# Side-chain swaps in a nanobody against a Blastopirellula BON domain protein

The site on this BON domain-containing protein from Blastopirellula poses a mixed chemical problem. Its strands and loops expose aromatic and small nonpolar side chains among acidic and basic ones, so a binder has to cover a greasy surface while accommodating the charges around it.

Target sequence: MNAISTELEIMAGEDRRASSDAILTTAARQLLDASGRAELSRLYCAACDGEVVLCGTVPTDTLKLSAVRLVSRLTSVRRVSDFIEVAH

Starting nanobody (VHH): QVQLQESGGGLVQPGGSLRLSCAASGGTISDYTMSWVRQAPGEGREWVSSIAPRRNVKFYADSVKGRFTIARDNVKNTLYLLMDSLKSDDTAVYYCAKPKSDGRYDSKYHWGQGTQVTVSS

Structure prediction before any mutation:
């Protein structure tokens, strides 16, 4: 096995992780948008290695919990990091 | 156990710059998504920026995008917020936040005591 073959395998692994992050980000975005709530559509969401970060502001605790619950339904989510602030 | 101490705040004129630091002790920050959150007088807390572990993917609120830069130095166990083009609306106490657990779902954080940033002419 030569060094070129090993490097290509490492690069393919990194591409798969970036693709998985993009797929998970898109899925989380689609769930939030499909909720029908503009407040959830305005949230930032992004994924890295199975962790979804939710950020932004919502007017109620109920909306905050809804966002977390929706994203948590995705089977590839390993962790949800909730930085959502509740502000009237 | 984990202690976070913010510093670097101060009084600055509009258009000015500041660098905030958040020194962590009692635990490392390298494996966690770390965040800056701010609170203006009489208002709720507002998320400002986060940085993810390993690949250091960075996220910003629209209100600060293009003006603020989040960074992490794992050797010094310190989180930074570089603030440029400051506006009066940036006046707030700034806190850094570290997740309390490695659980699957967590909205609880360690917070620092905060550092005051005041932007006025």
């Amino acid at each position: 096995m030569n060094a070129i073959s090993t490097e290509l395998e490492i690069m393919a692994g990194e591409d798969r992780r970036a693709s998985s992050d993009a797929i998970l980000t898109t899925a989380a975005r689609q769930l939030l948008d499909a909720s029908g709530r503009a407040e959830l559509s305005r949230l930032y969401c992004a994924a890295c290695d199975g962790e979804v970060v939710l950020c932004g502001t919502v007017p109620t605790d109920t909306l905050k919990l809804s966002a977390v619950r929706l994203v948590s339904r995705l089977t590839s989510v390993r962790r949800v990091s909730d930085f959502i602030e509740v502000a009237h | 156990q984990v202690q976070l101490q913010e510093s670097g705040g101060g009084l600055v004129q509009p258009g000015g710059s500041l660098r905030l630091s958040c020194a962590a002790s009692g635990g490392t920050i390298s494996d966690y998504t770390m965040s800056w959150v701010r609170q203006a007088p009489g208002e709720g807390r507002e998320w400002v920026s986060s940085i993810a572990p390993r690949r250091n993917v960075k996220f910003y609120a629209d209100s600060v995008k293009g003006r603020f830069t989040i960074a992490r130095d794992n050797v010094k166990n310190t989180l930074y917020l570089l603030m440029d083009s400051l506006k009066s609306d940036d006046t707030a106490v700034y806190y850094c936040a570290k997740p309390k657990s490695d659980g699957r779902y967590d909205s609880k954080y360690h917070w620092g005591q905060g550092t005051q940033v005041t932007v006025s002419s």

All structures and binding outcomes here were predicted, with no affinity measurements behind them. Each step was made from, and compared with, the best design so far, called the reference. Swaps always refer to the binder, whose residues are numbered sequentially rather than by an antibody scheme.

## Step 1: Ala52Gln

Ala52Gln, in CDR2, left predicted affinity about the same. Alanine had only grazed target Cys48, whereas the longer glutamine packed against it. The closer contact brought no clear benefit, and the starting design remained the reference.

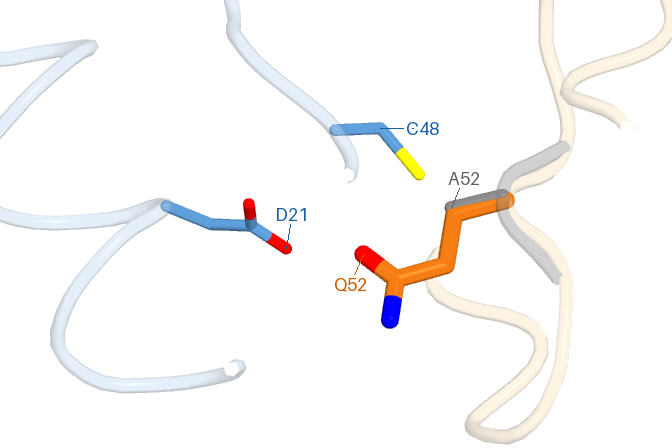
Ala52Gln near target Asp21 and Cys48, with the old binder laid onto the new pose, the old side chain in gray, the new one in orange and target residues in blue. The close-ups each come from a single predicted structure, whose polar contacts are dashed; the text goes by what most predictions agree on, which may be fewer bonds.

## Step 2: Ala52Ser

With Ala52Ser, predicted affinity held level. Serine brushed target Cys48 much as alanine had, and its hydroxyl found no partner on the target. Elsewhere, binder Arg104 gained a hydrogen bond to the backbone of target Ser72. The swap was not kept.

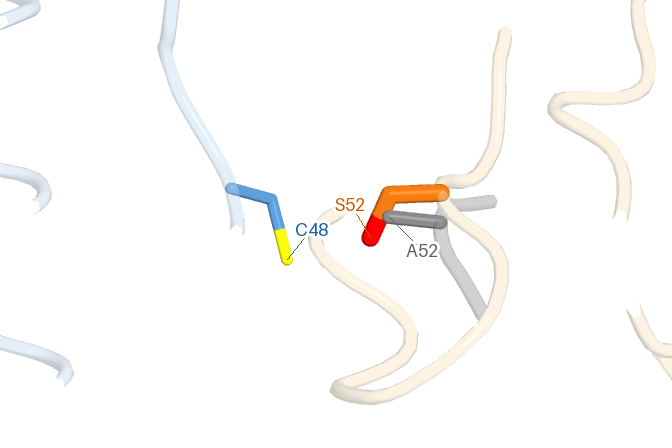
Ala52Ser beside target Cys48.

## Step 3: Ser107Tyr

The CDR3 swap Ser107Tyr made no appreciable difference to predicted affinity and was set aside. Both side chains rested against target Asp82, suggesting that the position had room for a ring but little use for one. Binder Arg55 gained a salt bridge with target Asp49, and binder Arg104 again reached the backbone of target Ser72.

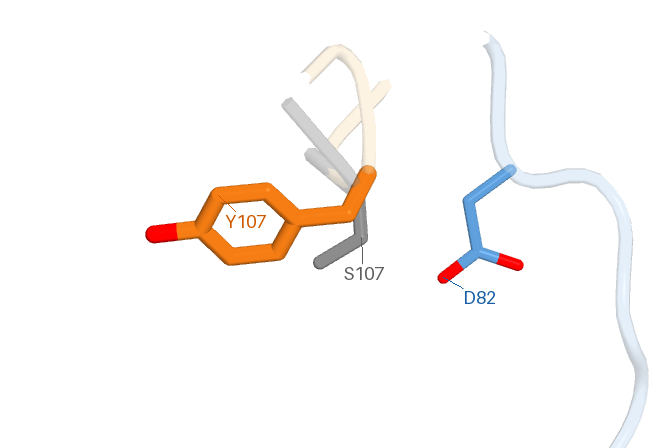
Ser107Tyr beside target Asp82.

## Step 4: Arg55Asn, Phe59His, Tyr105Val and Tyr109Trp

When Arg55Asn and Phe59His in CDR2 were combined with Tyr105Val and Tyr109Trp in CDR3, predicted affinity fell. In the reference, Arg55 formed a salt bridge with target Asp21, Phe59 covered target Ala46 and Val53, and Tyr105 lightly touched target Val80. Tyr109 lay against target Asp82 and Phe83 and hydrogen-bonded to the Asp82 backbone.

The variant could not be placed on the target with confidence, so its contacts were unknown. Altering several aromatic residues at once may have disrupted packing, but no single swap could be blamed, and none was kept.

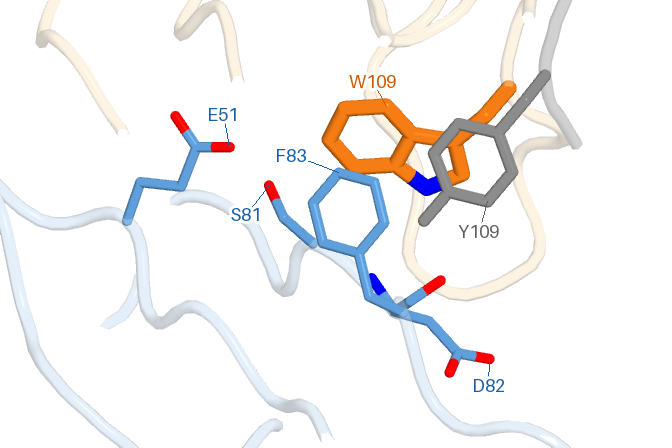
Tyr109Trp with target Glu51, Ser81, Asp82 and Phe83.

## Step 5: Phe59Leu

Phe59Leu produced little change in predicted affinity. Leucine still packed against target Val53 but no longer against Ala46, and the bond from binder Arg104 to the target Ser72 backbone appeared again. A smaller hydrophobic side chain seemed adequate in this setting, although the reference kept phenylalanine.

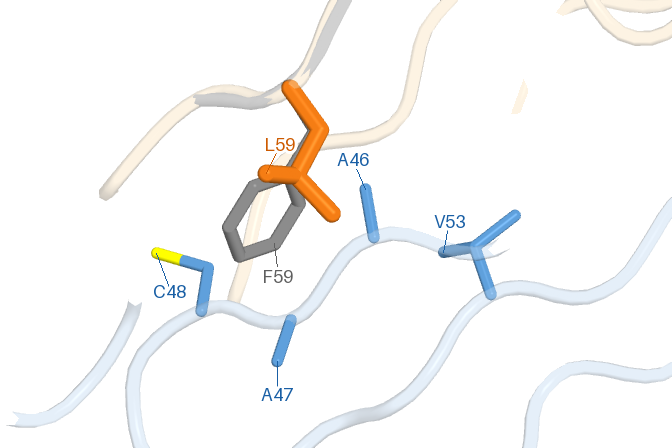
Phe59Leu with target Ala46, Ala47, Cys48 and Val53, the old binder overlaid on the new pose.

## Step 6: Arg54Ser

After Arg54Ser in CDR2, predicted affinity stayed about where it was, and the reference stood. Arginine had formed a salt bridge with target Asp49 while sitting near the like charge of target Arg78. Serine instead packed against Asp49 and hydrogen-bonded to it, so the loss of an attraction may have been offset by the loss of a repulsion. Binder Arg104 also gained its bond to target Ser72, while binder Arg45 stopped packing against target Glu85.

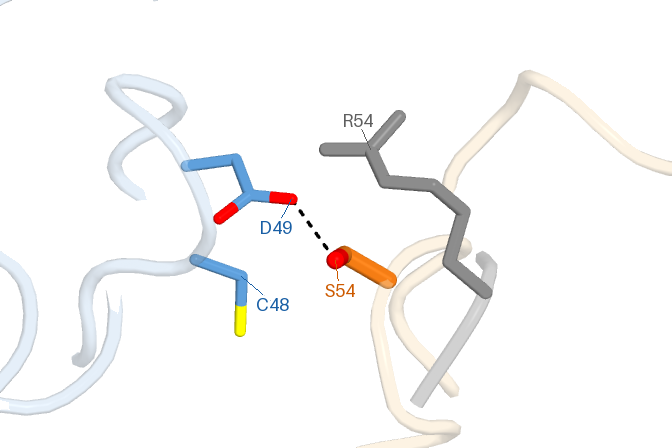
Arg54Ser near target Cys48 and Asp49.

## Step 7: Val57Thr

With the CDR2 swap Val57Thr, predicted affinity rose sharply, and the variant became the reference. Valine had made no lasting contact, whereas threonine lightly touched target Arg17, Cys48 and Asp49. Packing spread elsewhere: binder Val37 met target Phe83, binder Trp47 met target Val53, and binder Phe59 met target Cys48. The salt bridges from binder Arg54 to target Asp49 and from binder Arg55 to target Asp21 were lost.

Threonine resembles valine in shape but carries a hydroxyl in place of a methyl group. That polarity may have suited the charged rim of the site and let the hydrophobic face settle more closely. Its own faint contacts did not explain so large a gain.

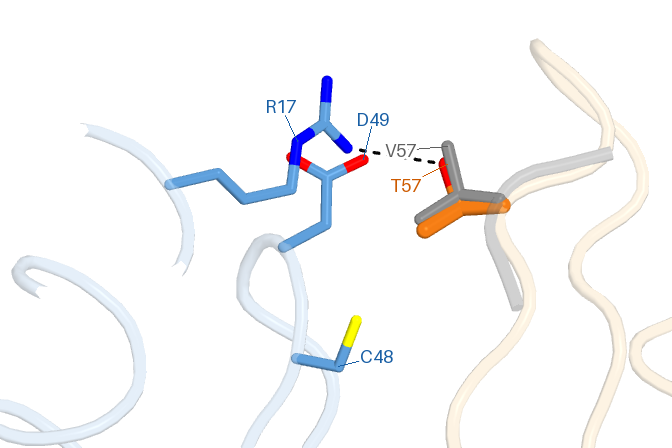
Val57Thr near target Arg17, Cys48 and Asp49, the old binder overlaid on the new pose.

## Step 8: Asp106Thr

Asp106Thr, in CDR3, raised predicted affinity and was carried forward. The aspartate's salt bridge with target Arg79 became a hydrogen bond, while the backbone pairing with target Val80 and Asp82 persisted. Binder Arg54 no longer sat close to target Arg78, and binder Ser107 lost a hydrogen bond to target Asp82.

A carboxylate is costly to strip of water, and this residue paired with an acidic one on the target. A neutral side chain may therefore have fitted better, even without the salt bridge.

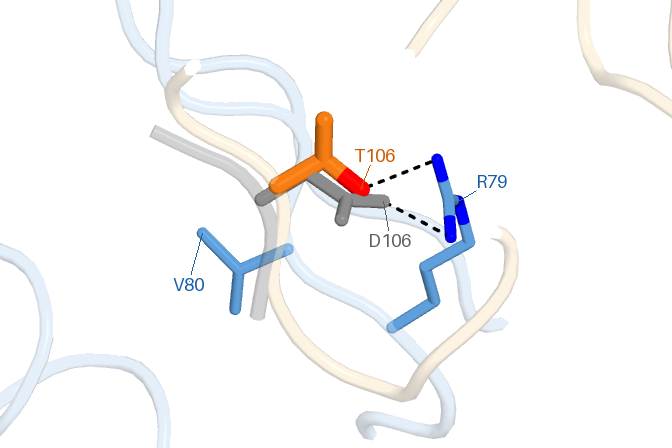
Asp106Thr beside target Arg79 and Val80.

## Step 9: Lys108Ser

Lys108Ser had essentially no effect on predicted affinity and was not adopted. Neither residue at this CDR3 position stayed in contact with the target, consistent with a side chain that played little part in the interface.

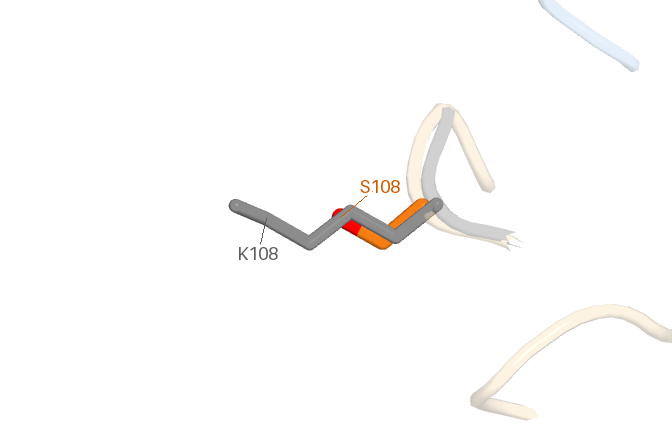
Lys108Ser, with no target residue close enough to be drawn.

## Step 10: Thr106Val

Following Thr106Val, predicted affinity was about unchanged, so threonine stayed in the reference. Valine gave up the hydrogen bond to target Arg79 but preserved the backbone pairing with target Val80 and Asp82. The hydroxyl thus appeared dispensable. Both residues are neutral and beta-branched, and that branching favors an extended, strand-like backbone.

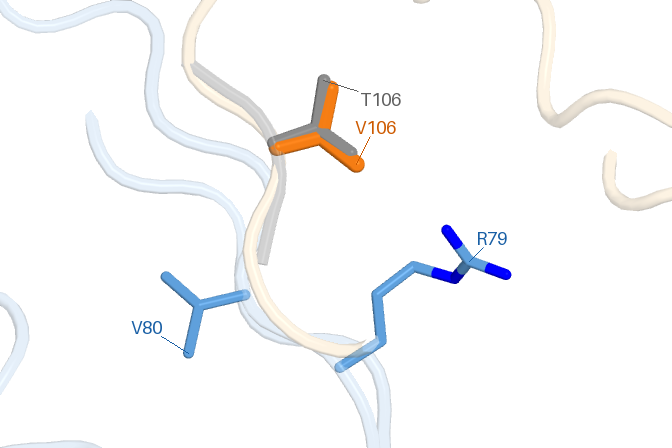
Thr106Val beside target Arg79 and Val80.

## Step 11: Arg55His

Arg55His neither raised nor lowered predicted affinity appreciably. In this reference, Arg55 formed a salt bridge with target Asp49, whereas histidine made no persistent contact. Neighboring binder Arg54 took over the bridge and also pressed against the positively charged target Arg78. That handover may have masked the loss, and the swap was not retained.

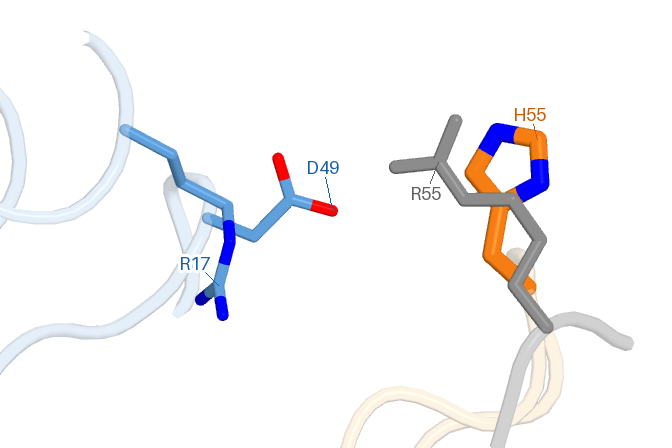
Arg55His near target Arg17 and Asp49.

## Step 12: Ala52Arg, Arg54Ser, Lys58Arg and Lys108Ser

Together, Ala52Arg, Arg54Ser, Lys58Arg and Lys108Ser left predicted affinity level and the reference unchanged. Where Ala52 had been out of steady contact, arginine formed salt bridges with target Asp49 and Glu51 but also approached target Arg78, whose repulsion may have cancelled the benefit. Binder position 58 grazed target Cys48 with either side chain, and binder positions 54 and 108 remained disengaged.

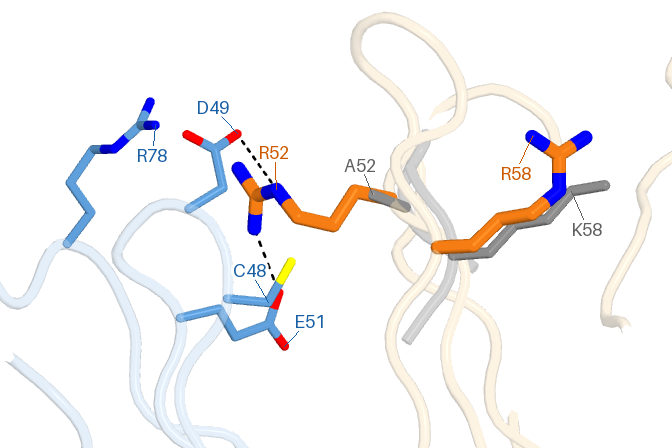
Ala52Arg and Lys58Arg with target Cys48, Asp49, Glu51 and Arg78.

## Step 13: Ala52Gln, Thr57Ser, Asp102Lys and Thr106Val

The combination of Ala52Gln, Thr57Ser, Asp102Lys and Thr106Val raised predicted affinity and became the reference. Unlike alanine, Gln52 hydrogen-bonded to target Glu51 and the backbone of target Cys48. Ser57 kept light contact with target Arg17 and Cys48 but not Asp49. In CDR3, Lys102 bonded through its backbone to target Arg79, which aspartate had only brushed. Val106 lost threonine's bond to Arg79 but held the backbone pairing. In the binder framework, Trp47 gained packing against target Ala46, and Asp62 gained hydrogen bonds to target Tyr44.

Glutamine's neutral amide plausibly suited a spot flanked by both charges. However, Ala52Gln and Thr106Val had each made little difference alone in earlier references, and the other swaps were never isolated, so the gain belonged to the set.

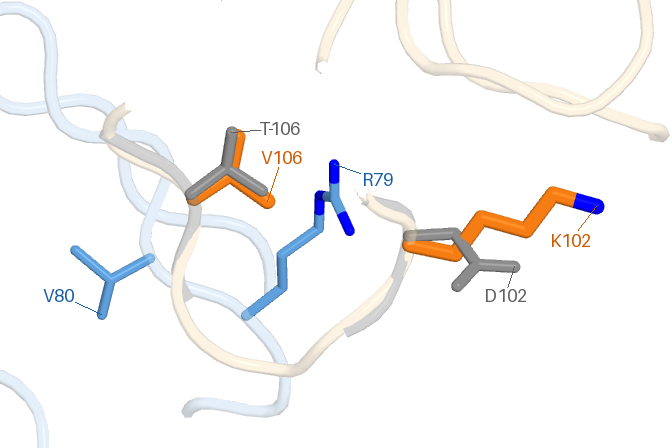
Thr106Val and Asp102Lys near target Arg79 and Val80.

## Step 14: Ser101Phe

With Ser101Phe in CDR3, predicted affinity fell steeply, and the swap was dropped. Serine had just touched target Arg79, whereas the ring packed against target Arg79 and Ser81, and the binder shifted position. Binder Asp31 gained a backbone bond to target Arg79, and binder Thr33 moved its packing from target Glu51 to Val53 and Phe83. Binder Val37 lost its packing against target Phe83, and binder Arg45 lost its backbone bond to target Glu85. The rigid ring probably made its local contacts at the expense of the wider fit.

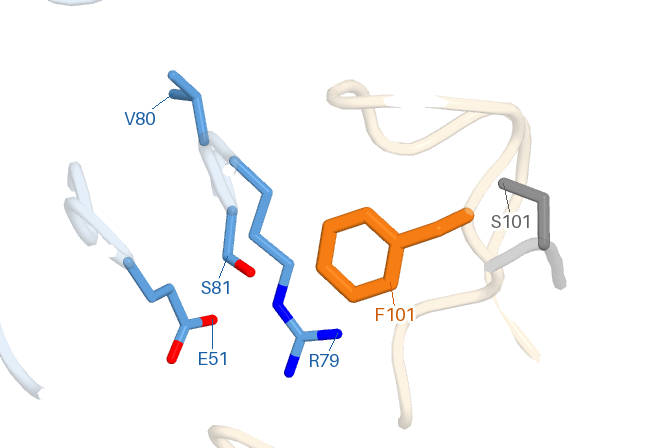
Ser101Phe with target Glu51, Arg79, Val80 and Ser81.

## Step 15: Ser57Asp, Pro99Ser, Gly103Arg and Tyr105Ala

Ser57Asp, Pro99Ser, Gly103Arg and Tyr105Ala jointly caused a large fall in predicted affinity and were discarded. Asp57 placed a negative charge near target Asp49. Tyr105 had packed against target Val68, Val80 and Asp82 and hydrogen-bonded to Asp82, whereas alanine scarcely reached the valines. Ser99 kept a faint contact with target Arg79, and Arg103 kept glycine's backbone bond to it.

Binder Ser107 gained a hydrogen bond to target Asp82, but binder Trp47 and Phe59 lost packing against target Ala46, as did binder Thr33 against target Glu51. Charge repulsion and the missing ring were plausible causes, though their shares could not be separated.

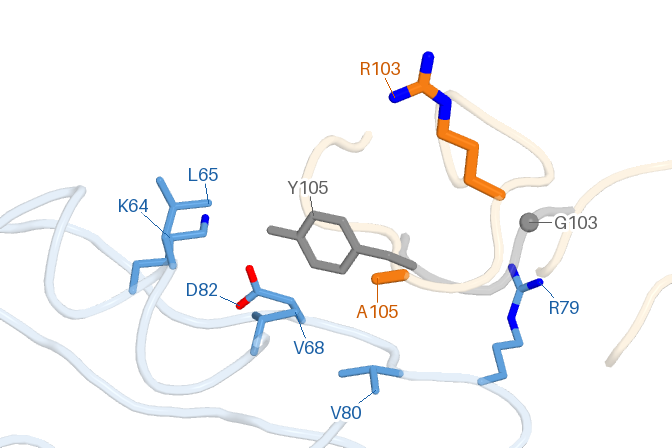
Tyr105Ala and Gly103Arg with target Lys64, Leu65, Val68, Arg79, Val80 and Asp82.

## Step 16: Gln52Ser, Arg54Ser, Ser57Thr and Val106Thr

After Gln52Ser, Arg54Ser, Ser57Thr and Val106Thr, predicted affinity fell, and the reference was retained. Ser52 lost glutamine's bonds to target Cys48 and Glu51. Ser54 stayed out of contact, Thr57 grazed target Cys48 and Asp49, and Thr106 maintained the backbone pairing. Binder Trp47 and Phe59 both lost packing against target Ala46, and Phe59 also against target Ala47. The shortened side chain at position 52 was the likeliest contributor, but it was not tested alone in this reference.

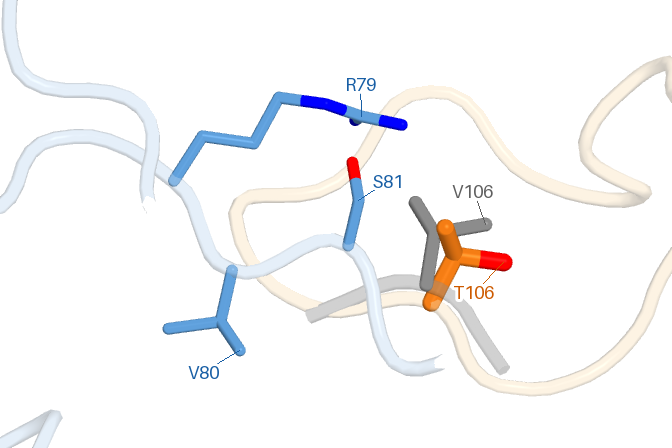
Val106Thr beside target Arg79, Val80 and Ser81.

## Step 17: Ser101Arg

Ser101Arg left predicted affinity roughly as it was and was not kept. Like serine, arginine only skimmed target Arg79. Binder Lys102 lost its backbone bond to that residue, and binder Tyr109 stopped packing against target Asp82. Size alone therefore did not explain the phenylalanine result, and flexible arginine may have bent away where a ring could not.

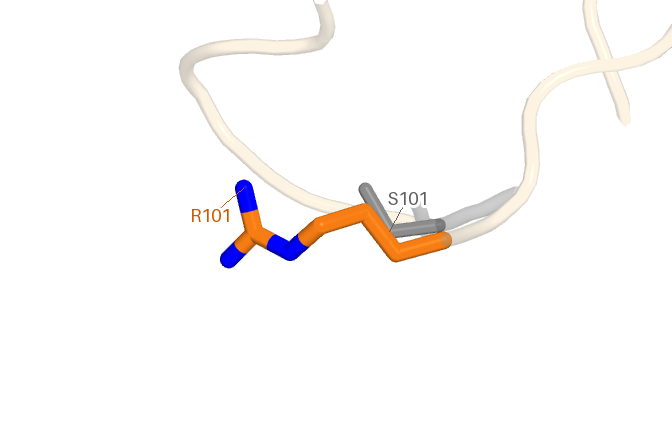
Ser101Arg, with no target residue near enough to be drawn.

## Step 18: Gln52Asn, Ser101Asp, Lys102Arg and Val106Thr

Combining Gln52Asn, Ser101Asp, Lys102Arg and Val106Thr lowered predicted affinity, and the set was rejected. Asparagine, a methylene shorter than glutamine, replaced its hydrogen bonds with glancing contacts to target Cys48, Asp49, Glu51 and Arg78. Asp101 only brushed target Arg79, Arg102 lost the backbone bond to it, and Thr106 gained a hydrogen bond to it.

Binder Arg54 and Ser57 gained polar contacts with target Asp49, and Arg54 replaced binder Arg104 in packing against target Arg78. Binder Asp62 lost a hydrogen bond to target Tyr44. Insufficient reach at position 52 again offered a possible explanation, though the other swaps may have contributed.

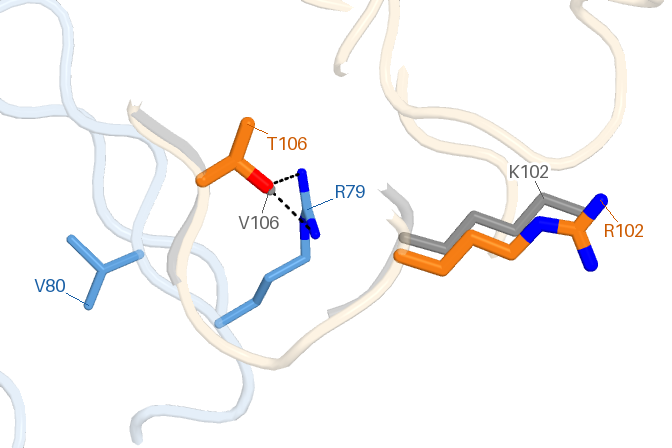
Val106Thr and Lys102Arg near target Arg79 and Val80.

## The final design

The best design overall came from step 13 and differed from the start by Ala52Gln, Val57Ser, Asp102Lys and Asp106Val. Its predicted affinity was far higher than that of the start, and its interface was modelled with confidence.

Final sequence: QVQLQESGGGLVQPGGSLRLSCAASGGTISDYTMSWVRQAPGEGREWVSSIQPRRNSKFYADSVKGRFTIARDNVKNTLYLLMDSLKSDDTAVYYCAKPKSKGRYVSKYHWGQGTQVTVSS

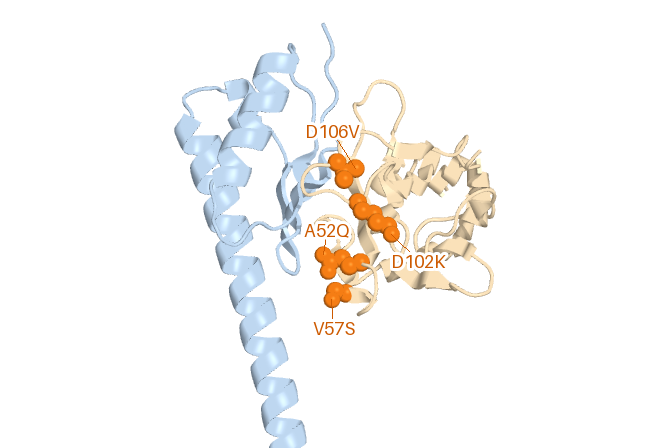
The whole final complex, with the target in pale blue, the binder in pale orange and the side chains that differ from the start as orange spheres.

## What the predictions favored

The predictions favored a broad hydrophobic face combined with backbone pairing. Binder Trp47 and Phe59 covered the target patch around Ala46 and Val53, while binder Ser35, Val37, Trp47, Ala97, Tyr109 and Trp111 surrounded target Phe83. In CDR3, the backbone of Arg104 and Val106 paired with the target strand carrying Val80 and Asp82, and the ring of Tyr105 lay against target Val68 and Val80. Binder Thr33, Arg45 and Asp62 added polar links to target Glu51, Glu85 and Tyr44, respectively.

The clearest preferences in the binder were for a small, neutral, polar residue at position 57 and for neutral, beta-branched threonine or valine at 106. Glutamine at 52, lysine at 102 and tyrosine at 105 were supported only by combined swaps. Positions 54, 55, 107 and 108 tolerated the replacements tried, and 59 accepted leucine in the starting design.

The predictions argued against phenylalanine at binder position 101, valine at 57 and aspartate at 106. With less certainty, they also disfavored an acid at 57 beside target Asp49 and removal of the ring at 105. Extra salt bridges were a poor guide, since predicted affinity rose in steps that gave them up and stayed level in steps that added them.